# Engineering a nanobody against a DUF6898 protein

The target was the DUF6898 domain-containing protein from Ferruginivarius sediminum.

Target sequence: MREDRVIIEFLPQGRFVKVSAMDPQTLTEVTIVGDAARGEEQLKRAALNKLRYVLERDGGGRGPARGSGGGK

Starting nanobody, numbered sequentially along the chain: QVQLVETGGGLVQPGGSLKLSCAASGSISSFKYTGWYRQAPGKQRELVATMYRDGSILSEDSVKGRFTISRDNAKNTVYLQMNSLKPEDTAVYYCNAMKSITSKEIYWGQGTQVTVSS

Predicted starting complex, target first:
């Protein structure tokens, strides 16, 4: 939601980088894996885009009945 | 491995103050994120305030100016000073500590009840 406050962490895994982005308001977290050769800025943008999509989809598209049991 | 125990909750009149403490069983000085969440009956858990490793703070807009988060690394304790309490602040308050999001080392306390009644 507020992109300037999203927590982003990188974890190198050989030729790939795991990128995690989390919204501290909701604790919603997404992870992408990308080729290290793409550069960090492209990987950050991809992670931010996925987080925004998940936050908007969950608020607009899924019914609450499916997601209630596992929430943390 | 870290256990978090909240204390300091209770019943208070509107306009009153409370100070919550969260004692950790081990060192949290290296944790990147420490903070407080709350859950009122019938509502989802929401952020109250979190402190980043660099000391910066994010607070929910409804508590800005009234609630202050602080940390004493020597005591492995995180505090929440709550002033000007309102009935809508009534909730169970949970301490949260995250070493990092990539490590998935995330710890929660059992919570302490805060009740603000007129």
């Amino acid at each position: 939601m507020r992109e300037d406050r999203v927590i982003i962490e990188f974890l190198p895994q050989g030729r790939f980088v795991k990128v995690s982005a989390m919204d501290p308001q909701t604790l919603t977290e997404v992870t992408i894996v990308g080729d290290a050769a793409r550069g960090e800025e492209q990987l950050k943008r991809a992670a931010l885009n996925k987080l925004r999509y998940v936050l908007e989809r969950d608020g607009g598209g899924r019914g609450p009945a499916r997601g209630s049991g596992g929430g943390k | 491995q870290v256990q978090l125990v909240e204390t300091g909750g209770g019943l208070v009149q509107p306009g009153g103050s409370l100070k919550l403490s969260c004692a950790a069983s081990g060192s949290i000085s290296s944790f990147k994120y420490t903070g407080w969440y709350r859950q009122a009956p019938g509502k989802q858990r929401e952020l109250v305030a979190t402190m980043y490793r660099d000391g910066s703070i994010l607070s929910e807009d409804s508590v800005k100016g009234r609630f202050t988060i602080s940390r004493d690394n020597a005591k492995n304790t995180v505090y929440l000073q709550m002033n000007s309490l309102k009935p809508e602040d009534t909730a169970v308050y949970y301490c949260n500590a995250m070493k990092s999001i990539t490590s998935k080392e995330i710890y929660w306390g059992q919570g302490t009840q805060v009740t603000v009644s007129s």

All structures and binding changes described here were predicted by computation rather than observed in experiments.

## CDR3 and the target strands

The first mutant changed binder Tyr52 to Asn and Thr102 to Asp. Tyr52, in CDR2, had grazed target Ile7, while Thr102, in CDR3, had hydrogen-bonded to target Glu9. The variant was predicted to bind about as well as the start, which remained the working design. Asp102 lost contact, plausibly repelled by the glutamate. In the shifted pose, Asn52 packed against target Ile7 and binder Lys32 formed a salt bridge with target Glu29, perhaps compensating.

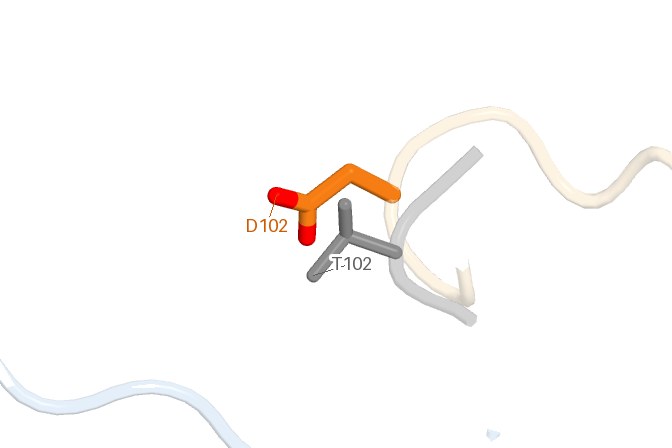
Thr102 to Asp, with the old binder laid onto the new pose (old side chain gray, new orange, target residues blue when close enough to draw, though none is here). Only one of the repeated predictions is pictured each time, with dashes for its possible hydrogen bonds; the description keeps to bonds found in a majority of the models.

The next mutant combined Phe31 to Leu, Met98 to Leu, Thr102 to Ile and Ile106 to Leu. Met98 had rested on target Met22 and Leu27, and Thr102 on Glu9; the other two had no stable contact. Here the mutations raised predicted binding greatly, and this became the working design. Ile102 kept the backbone hydrogen bond to target Glu9 and reached Leu11, Lys18 and Ser20, while Leu98 covered target Ile7 and Met22. The binder also shifted, letting its Tyr52 hydrogen-bond to the backbone of target Arg5. Broader nonpolar packing probably helped, although no single mutation could be credited.

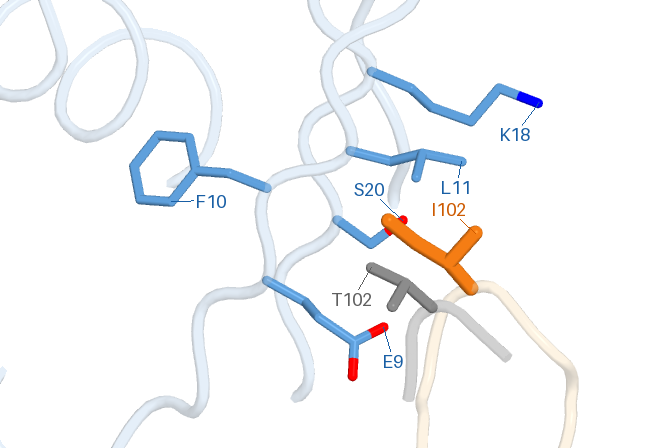
Thr102 to Ile, with target Glu9, Phe10, Leu11, Lys18 and Ser20.

Thr34 to Met was then paired with Lys99 to Leu. Thr34, in CDR1, had no lasting target contact, and Lys99 only brushed target Glu9. For this variant, binding was predicted to improve, and both mutations were carried forward. Neither new side chain gained a contact, although binder Lys32 settled against target Ile7. The contacts offered no clear explanation.

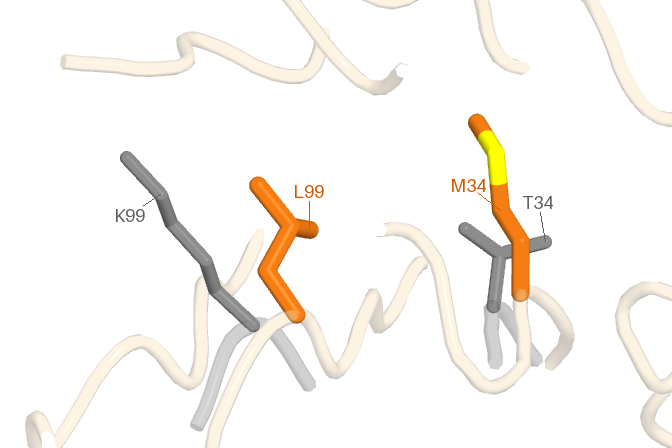
Lys99 to Leu and Thr34 to Met, with no target residue near enough to draw.

Within CDR3, a mutant changed Asn96 to Phe, Ser100 to Gly, Ile102 to Phe and Lys104 to Arg. Asn96 had grazed target Leu27, Ser100 and Ile102 had hydrogen-bonded to target Glu9, and Lys104 had paired with target Glu29. Per the model, binding moved neither up nor down appreciably, so the working design stayed. Both phenylalanines added packing and Arg104 kept the salt bridge. Losses, including the Ser100 hydrogen bond, may have offset the gains.

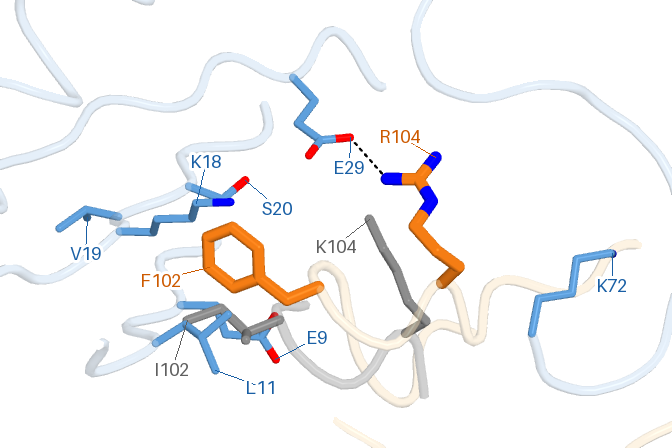
Ile102 to Phe and Lys104 to Arg, with target Glu9, Leu11, Lys18, Ser20, Glu29 and Lys72.

Another mutant joined Lys32 to Asn, Ile57 to Tyr, Ile101 to Arg and Ile102 to Tyr. Lys32 had paired with target Glu9, and the Ile57 backbone had bonded to target Arg5. Ile101 had nestled among target Ile7, Glu9, Ser20, Ala21, Met22 and Glu29, with Ile102 alongside. Once these mutations were introduced, the nanobody became a far weaker predicted binder, and they were dropped. No reliable pose emerged, so a mismatch between arginine and the partly nonpolar site was only a conjecture.

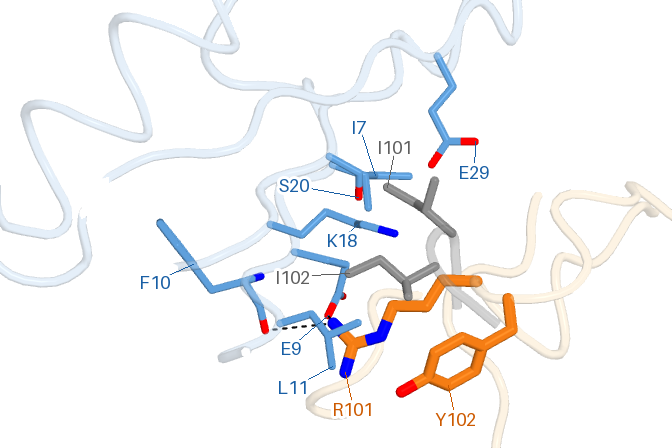
Ile101 to Arg and Ile102 to Tyr, with target Ile7, Glu9, Leu11, Ser20 and Glu29.

Ile101 to Tyr and Ile102 to Ser altered just the two isoleucines lying across the target strands. The modelled grip was looser than before, and the working design stood. Both backbone bonds to target Glu9 survived, but Tyr101 lost target Ile7, Ser20 and Ala21, and Ser102 fell short of Ser20. The ring apparently fitted poorly where a compact branched chain had sat.

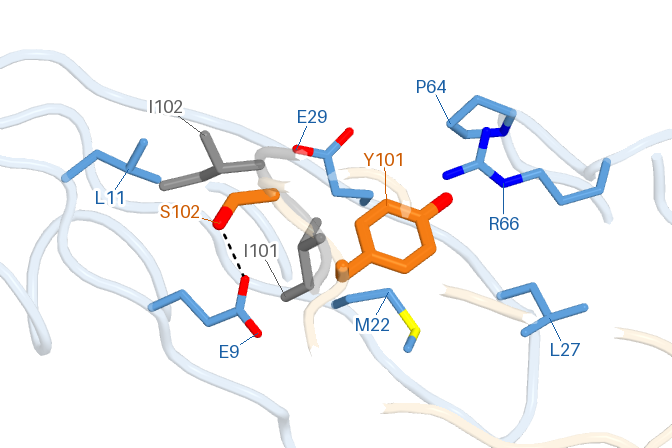
Ile101 to Tyr and Ile102 to Ser, with target Glu9, Leu11, Met22, Leu27 and Glu29.

Ile101 to Tyr was next combined with Ile102 to Leu, where isoleucine had touched target Glu9, Leu11 and Ser20. This variant was a weaker predicted binder than the working design and was set aside. Leu102 reached target Lys18 and Ser20 but missed Leu11, and Tyr101 lost the same packing as before. A decline with either a polar or a nonpolar neighbor suggested tyrosine as the shared liability.

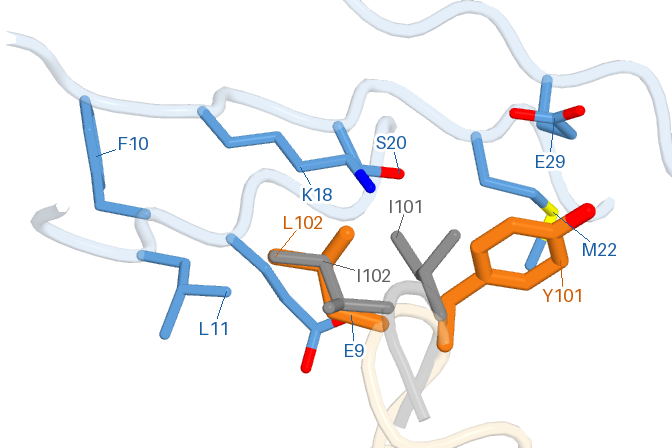
Ile101 to Tyr and Ile102 to Leu, with target Glu9, Lys18, Ser20, Met22 and Glu29.

## Around target Arg5, Ile7 and Glu9

The following mutant carried Lys32 to Asn, Tyr52 to Glu, Ile57 to Trp and Asn96 to Ile. Lys32 had touched target Ile7 and Glu9, Tyr52 and Ile57 had bonded to target Arg5, and Asn96 had skimmed target Leu27. Here the mutations lowered predicted binding and were not kept. The binder moved, and none of the new residues held a contact. A new salt bridge from binder Glu60 to target Arg5 seemingly could not make up the loss.

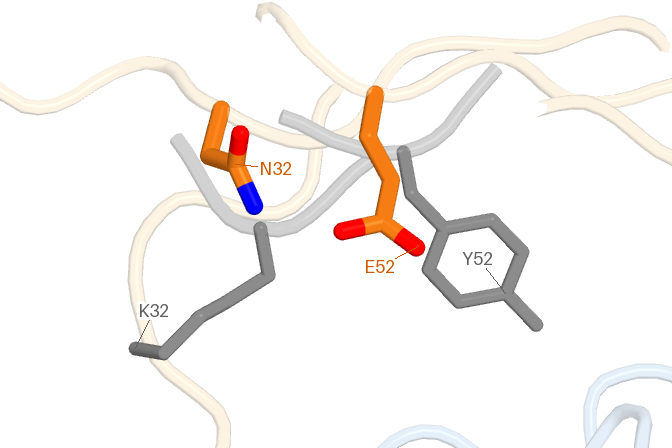
Tyr52 to Glu and Lys32 to Asn, with the old binder laid onto the new pose and no target residue within drawing range.

Asn96 to Thr and Ile101 to Leu changed a marginal neighbor of target Leu27 and the residue seated between target Ile7 and Met22. For this variant, binding was expected to deteriorate, so the working design remained. Leu101 kept all of isoleucine's partners, while Thr96 lost contact and binder Leu98 left target Met22. The site may prefer isoleucine's branching, though the contacts did not settle this.

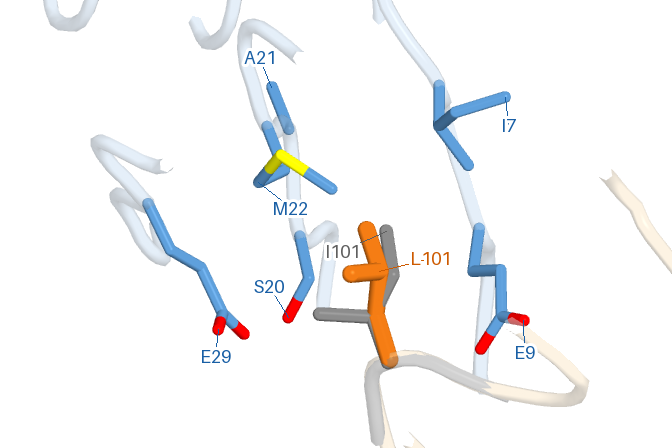
Ile101 to Leu, with target Ile7, Glu9, Ser20, Ala21, Met22 and Glu29.

Ile101 to Leu reappeared with Ser56 to Gln, Ile57 to Tyr and Ile102 to Val. Ser56 and Ile57 had hydrogen-bonded to target Arg5, while the CDR3 isoleucines covered the strands. Per the model, binding moved sharply downward, and the mutant was discarded. Both mutated CDR2 residues disengaged, and the shorter Val102 missed target Ser20. Losses in the two loops probably added up.

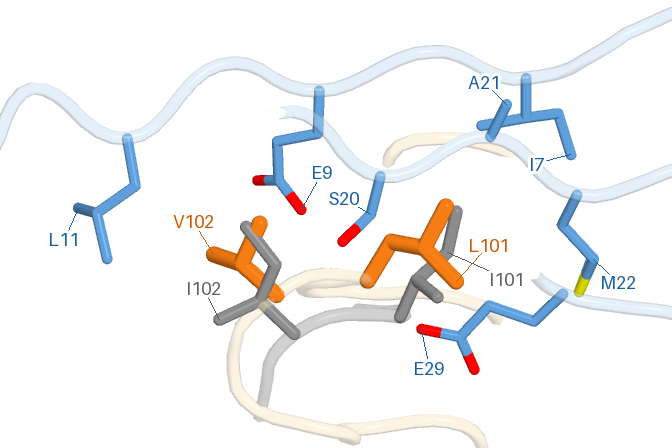
Ile101 to Leu and Ile102 to Val, with target Ile7, Glu9, Leu11, Ser20 and Met22.

Tyr52 to Phe and Ser100 to Lys replaced residues that had hydrogen-bonded to the target's Arg5 backbone and Glu9, respectively. With these in place, the nanobody became a much weaker binder in the prediction, and neither was retained. Phe52 still packed against target Arg5 and Ile7, adding Pro24, but lacked a hydroxyl for bonding. Lys100 formed no salt bridge with target Glu9. Packing and opposite charge apparently could not replace well-placed hydrogen bonds.

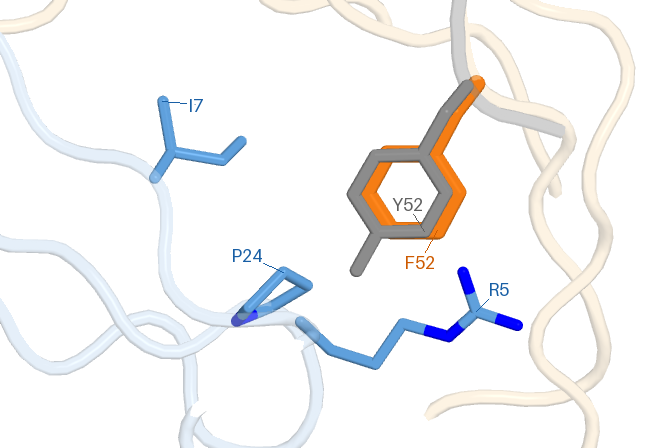
Tyr52 to Phe, with target Arg5, Ile7 and Pro24.

Tyr33 to His came with Tyr52 to Trp. Tyr33, in CDR1, had lain against target Ile7 and Pro24, and Tyr52 against target Arg5 and Ile7. The computed grip was far looser than before, leaving the working design unchanged. His33 kept only target Ile7, while Trp52 traded Ile7 for Pro24 and lost the bond to the Arg5 backbone. As with phenylalanine, the missing hydroxyl was a plausible contributor.

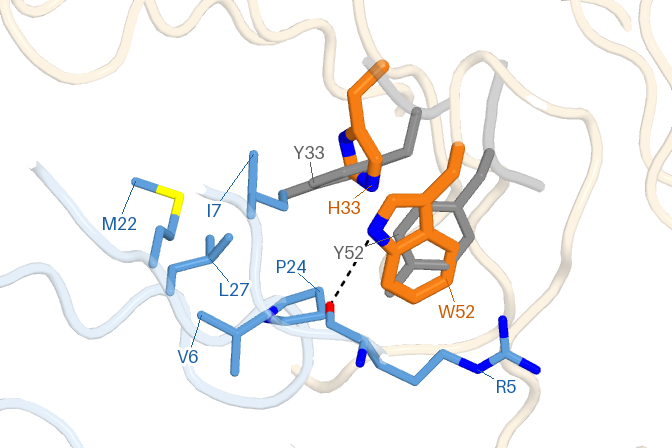
Tyr52 to Trp and Tyr33 to His, with target Arg5, Ile7, Met22 and Pro24.

## Around target Met22 and the neighboring strands

A further mutant changed Tyr33 to Phe, Leu58 to Pro, Asn96 to Asp and Leu98 to Lys. On the target, Tyr33 had touched Ile7 and Pro24, Leu58 had touched Arg2 and Arg5, Asn96 had grazed Leu27, and Leu98 had covered Ile7 and Met22. This variant was a far weaker predicted binder than the working design and was dropped. Phe33 packed more widely in a shifted pose, but Pro58 made only glancing contact, Lys98 lost target Ile7, and binder Tyr52 lost its bond to target Arg5. Placing charges beside nonpolar residues was probably costly.

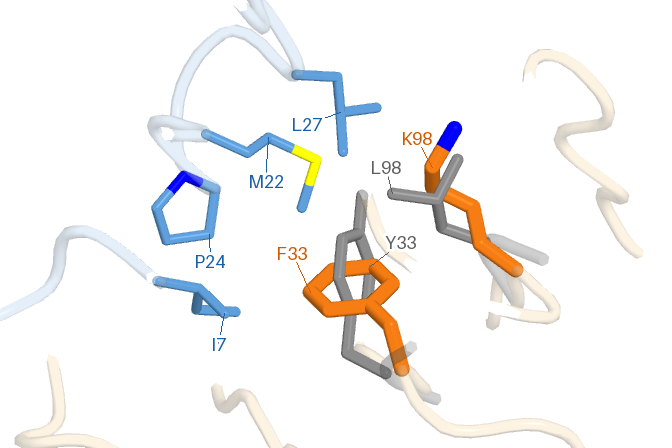
Tyr33 to Phe and Leu98 to Lys, with the old binder laid onto the new pose beside target Ile7, Met22, Pro24 and Leu27.

Leu98 to Phe and Lys104 to Asn replaced the leucine over target Ile7 and Met22 and the salt-bridge partner of target Glu29. Here the pair lowered modelled binding greatly and was not adopted. Phe98 held only target Met22, and Asn104 made no stable contact. Poorer fit, the lost charge pair or both could have been responsible.

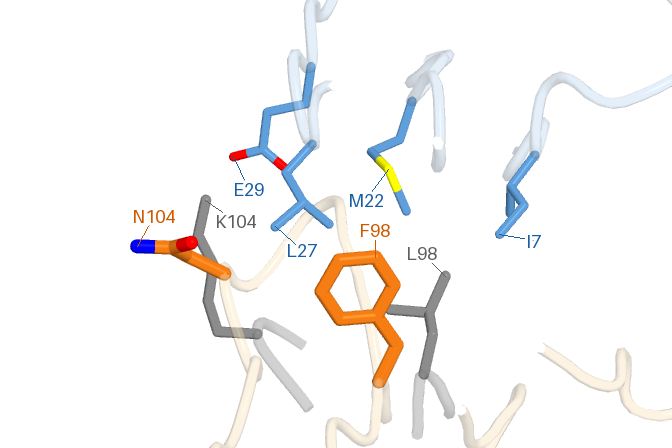
Leu98 to Phe and Lys104 to Asn, with target Ile7, Met22, Leu27 and Glu29.

Ser56 to Val and Ser100 to Asn exchanged serines that had hydrogen-bonded to target Arg5 and Glu9. For this variant, binding was predicted to deteriorate, and the serines stayed. Val56 merely packed against target Arg5, binder Ile57 lost its backbone bond there, and Asn100 scarcely reached target Glu9. The thinner hydrogen-bond network was a likely cause.

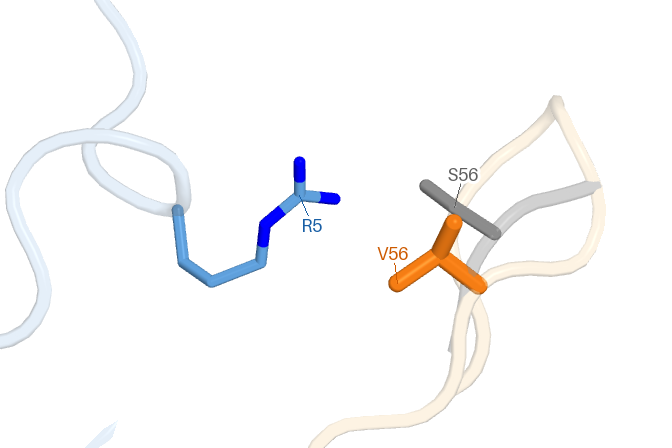
Ser56 to Val, with target Arg5.

Next came Leu31 to Phe, Leu99 to Lys, Ile102 to Phe and Leu106 to Ala. Of the old residues, only Ile102 had substantial contacts, with target Glu9, Leu11 and Ser20. Per the model, binding moved steeply downward, and the working design was retained. Phe102 spread over the strands but lost the backbone bond to target Glu9, and the shifted binder lost the Tyr52 bond to target Arg5. Since Phe102 had been tolerated earlier, the combination, which undid previously adopted mutations, seemed more at fault than the ring alone.

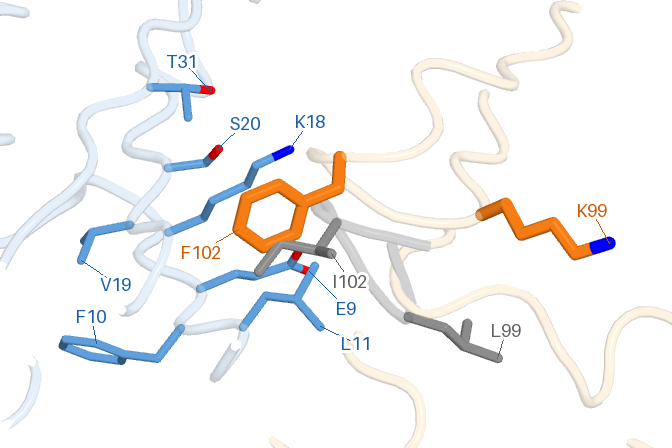
Ile102 to Phe and Leu99 to Lys, with target Glu9, Phe10, Leu11, Lys18, Val19 and Ser20.

## CDR2 and the target's N-terminal arginines

Leu58 to Asp was paired with Ile102 to Val. Leu58 had leaned on target Arg2 and Arg5, and Ile102 on target Glu9, Leu11 and Ser20. Once both were introduced, the nanobody became a weaker predicted binder, and they were set aside. Asp58 formed salt bridges with both arginines, while Val102 again missed target Ser20. Exposed salt bridges often gain little over hydration, and these may not have repaid the lost packing.

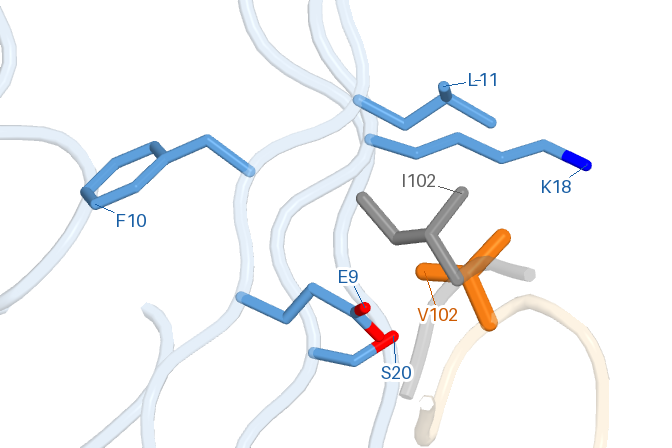
Ile102 to Val, with target Glu9, Phe10, Leu11, Lys18 and Ser20.

Tyr33 to Ala was paired with Leu58 to Phe. Tyr33 had covered target Ile7 and Pro24, and Leu58 the two arginines. The predicted grip was tighter than before, and this became the working design. Ala33 still touched target Ile7, and Phe58 lay against target Arg5. As the pose shifted, binder Leu47 gained target Pro24 and Ile102 gained target Lys18, although binder Lys32 lost its salt bridge and Ile57 its backbone bond. The smaller alanine may have allowed better seating, or the aromatic ring may have suited arginine.

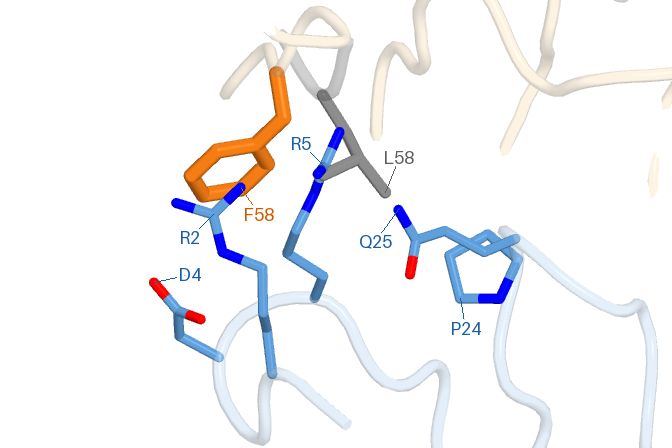
Leu58 to Phe, with target Arg2, Asp4, Arg5, Pro24 and Gln25.

That design then received Ala33 to Asp, Tyr52 to Arg, Leu98 to Val and Ile102 to Phe. The first three old residues had all touched target Ile7, and Ile102 had spanned target Glu9, Leu11, Lys18 and Ser20. This variant was a far weaker predicted binder than the working design and was discarded. Val98 and Phe102 kept their predecessors' partners, but Arg52 left target Arg5 and Ile7 for the backbone of Asp4. Repulsion between arginines and the charge of Asp33 against target Ile7 were plausible causes.

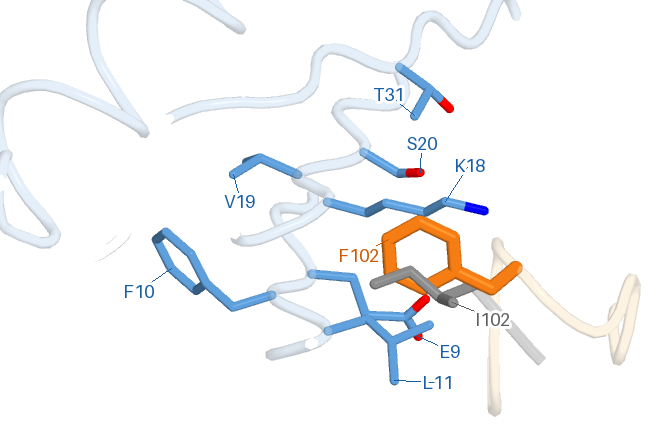
Ile102 to Phe, with target Glu9, Phe10, Leu11, Lys18, Val19 and Ser20.

## The whole interface

The best design carried Phe31 to Leu, Tyr33 to Ala, Thr34 to Met, Leu58 to Phe, Met98 to Leu, Lys99 to Leu, Thr102 to Ile and Ile106 to Leu. It was predicted to bind far better than the start, with a confidently modelled interface.

Final sequence: QVQLVETGGGLVQPGGSLKLSCAASGSISSLKAMGWYRQAPGKQRELVATMYRDGSIFSEDSVKGRFTISRDNAKNTVYLQMNSLKPEDTAVYYCNALLSIISKELYWGQGTQVTVSS

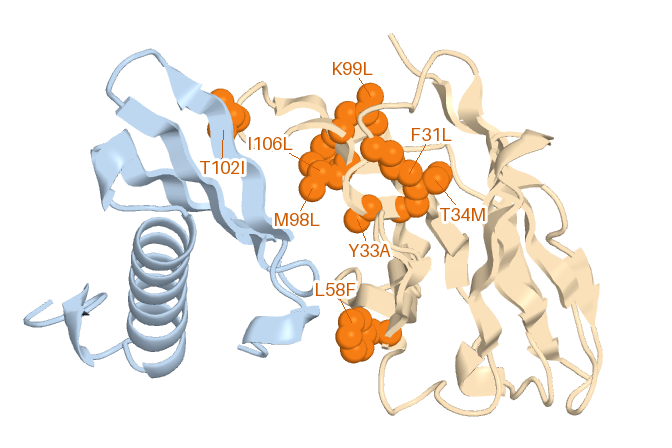
The final complex, with the target pale blue, the binder pale orange and side chains that differ from the start as orange spheres.

Because mutations always came in groups, each positional preference remained an inference. The predictions favored branched nonpolar CDR3 residues on the target strands: Leu98 over target Ile7 and Met22, and isoleucines at 101 and 102 with their backbones bonded to target Glu9. Around these, they favored Ser100 hydrogen-bonding to target Glu9, a positive residue at 104 facing target Glu29, and Tyr52 bonding to the backbone of target Arg5. A small residue at 33 did well together with an aromatic one at 58. In the binder's framework, Tyr37 and Leu47 met target Pro24, Glu60 paired with target Arg5, and Trp108 covered target Leu27.

The predictions disfavored combinations that put charge at binder positions 33 or 98, replaced Ile101, shortened Ile102, or replaced Tyr52 once its hydrogen bond had formed. Larger rings and extra salt bridges did not reliably raise predicted binding, and were best avoided where they came at the cost of close nonpolar fit or bonds to the target backbone.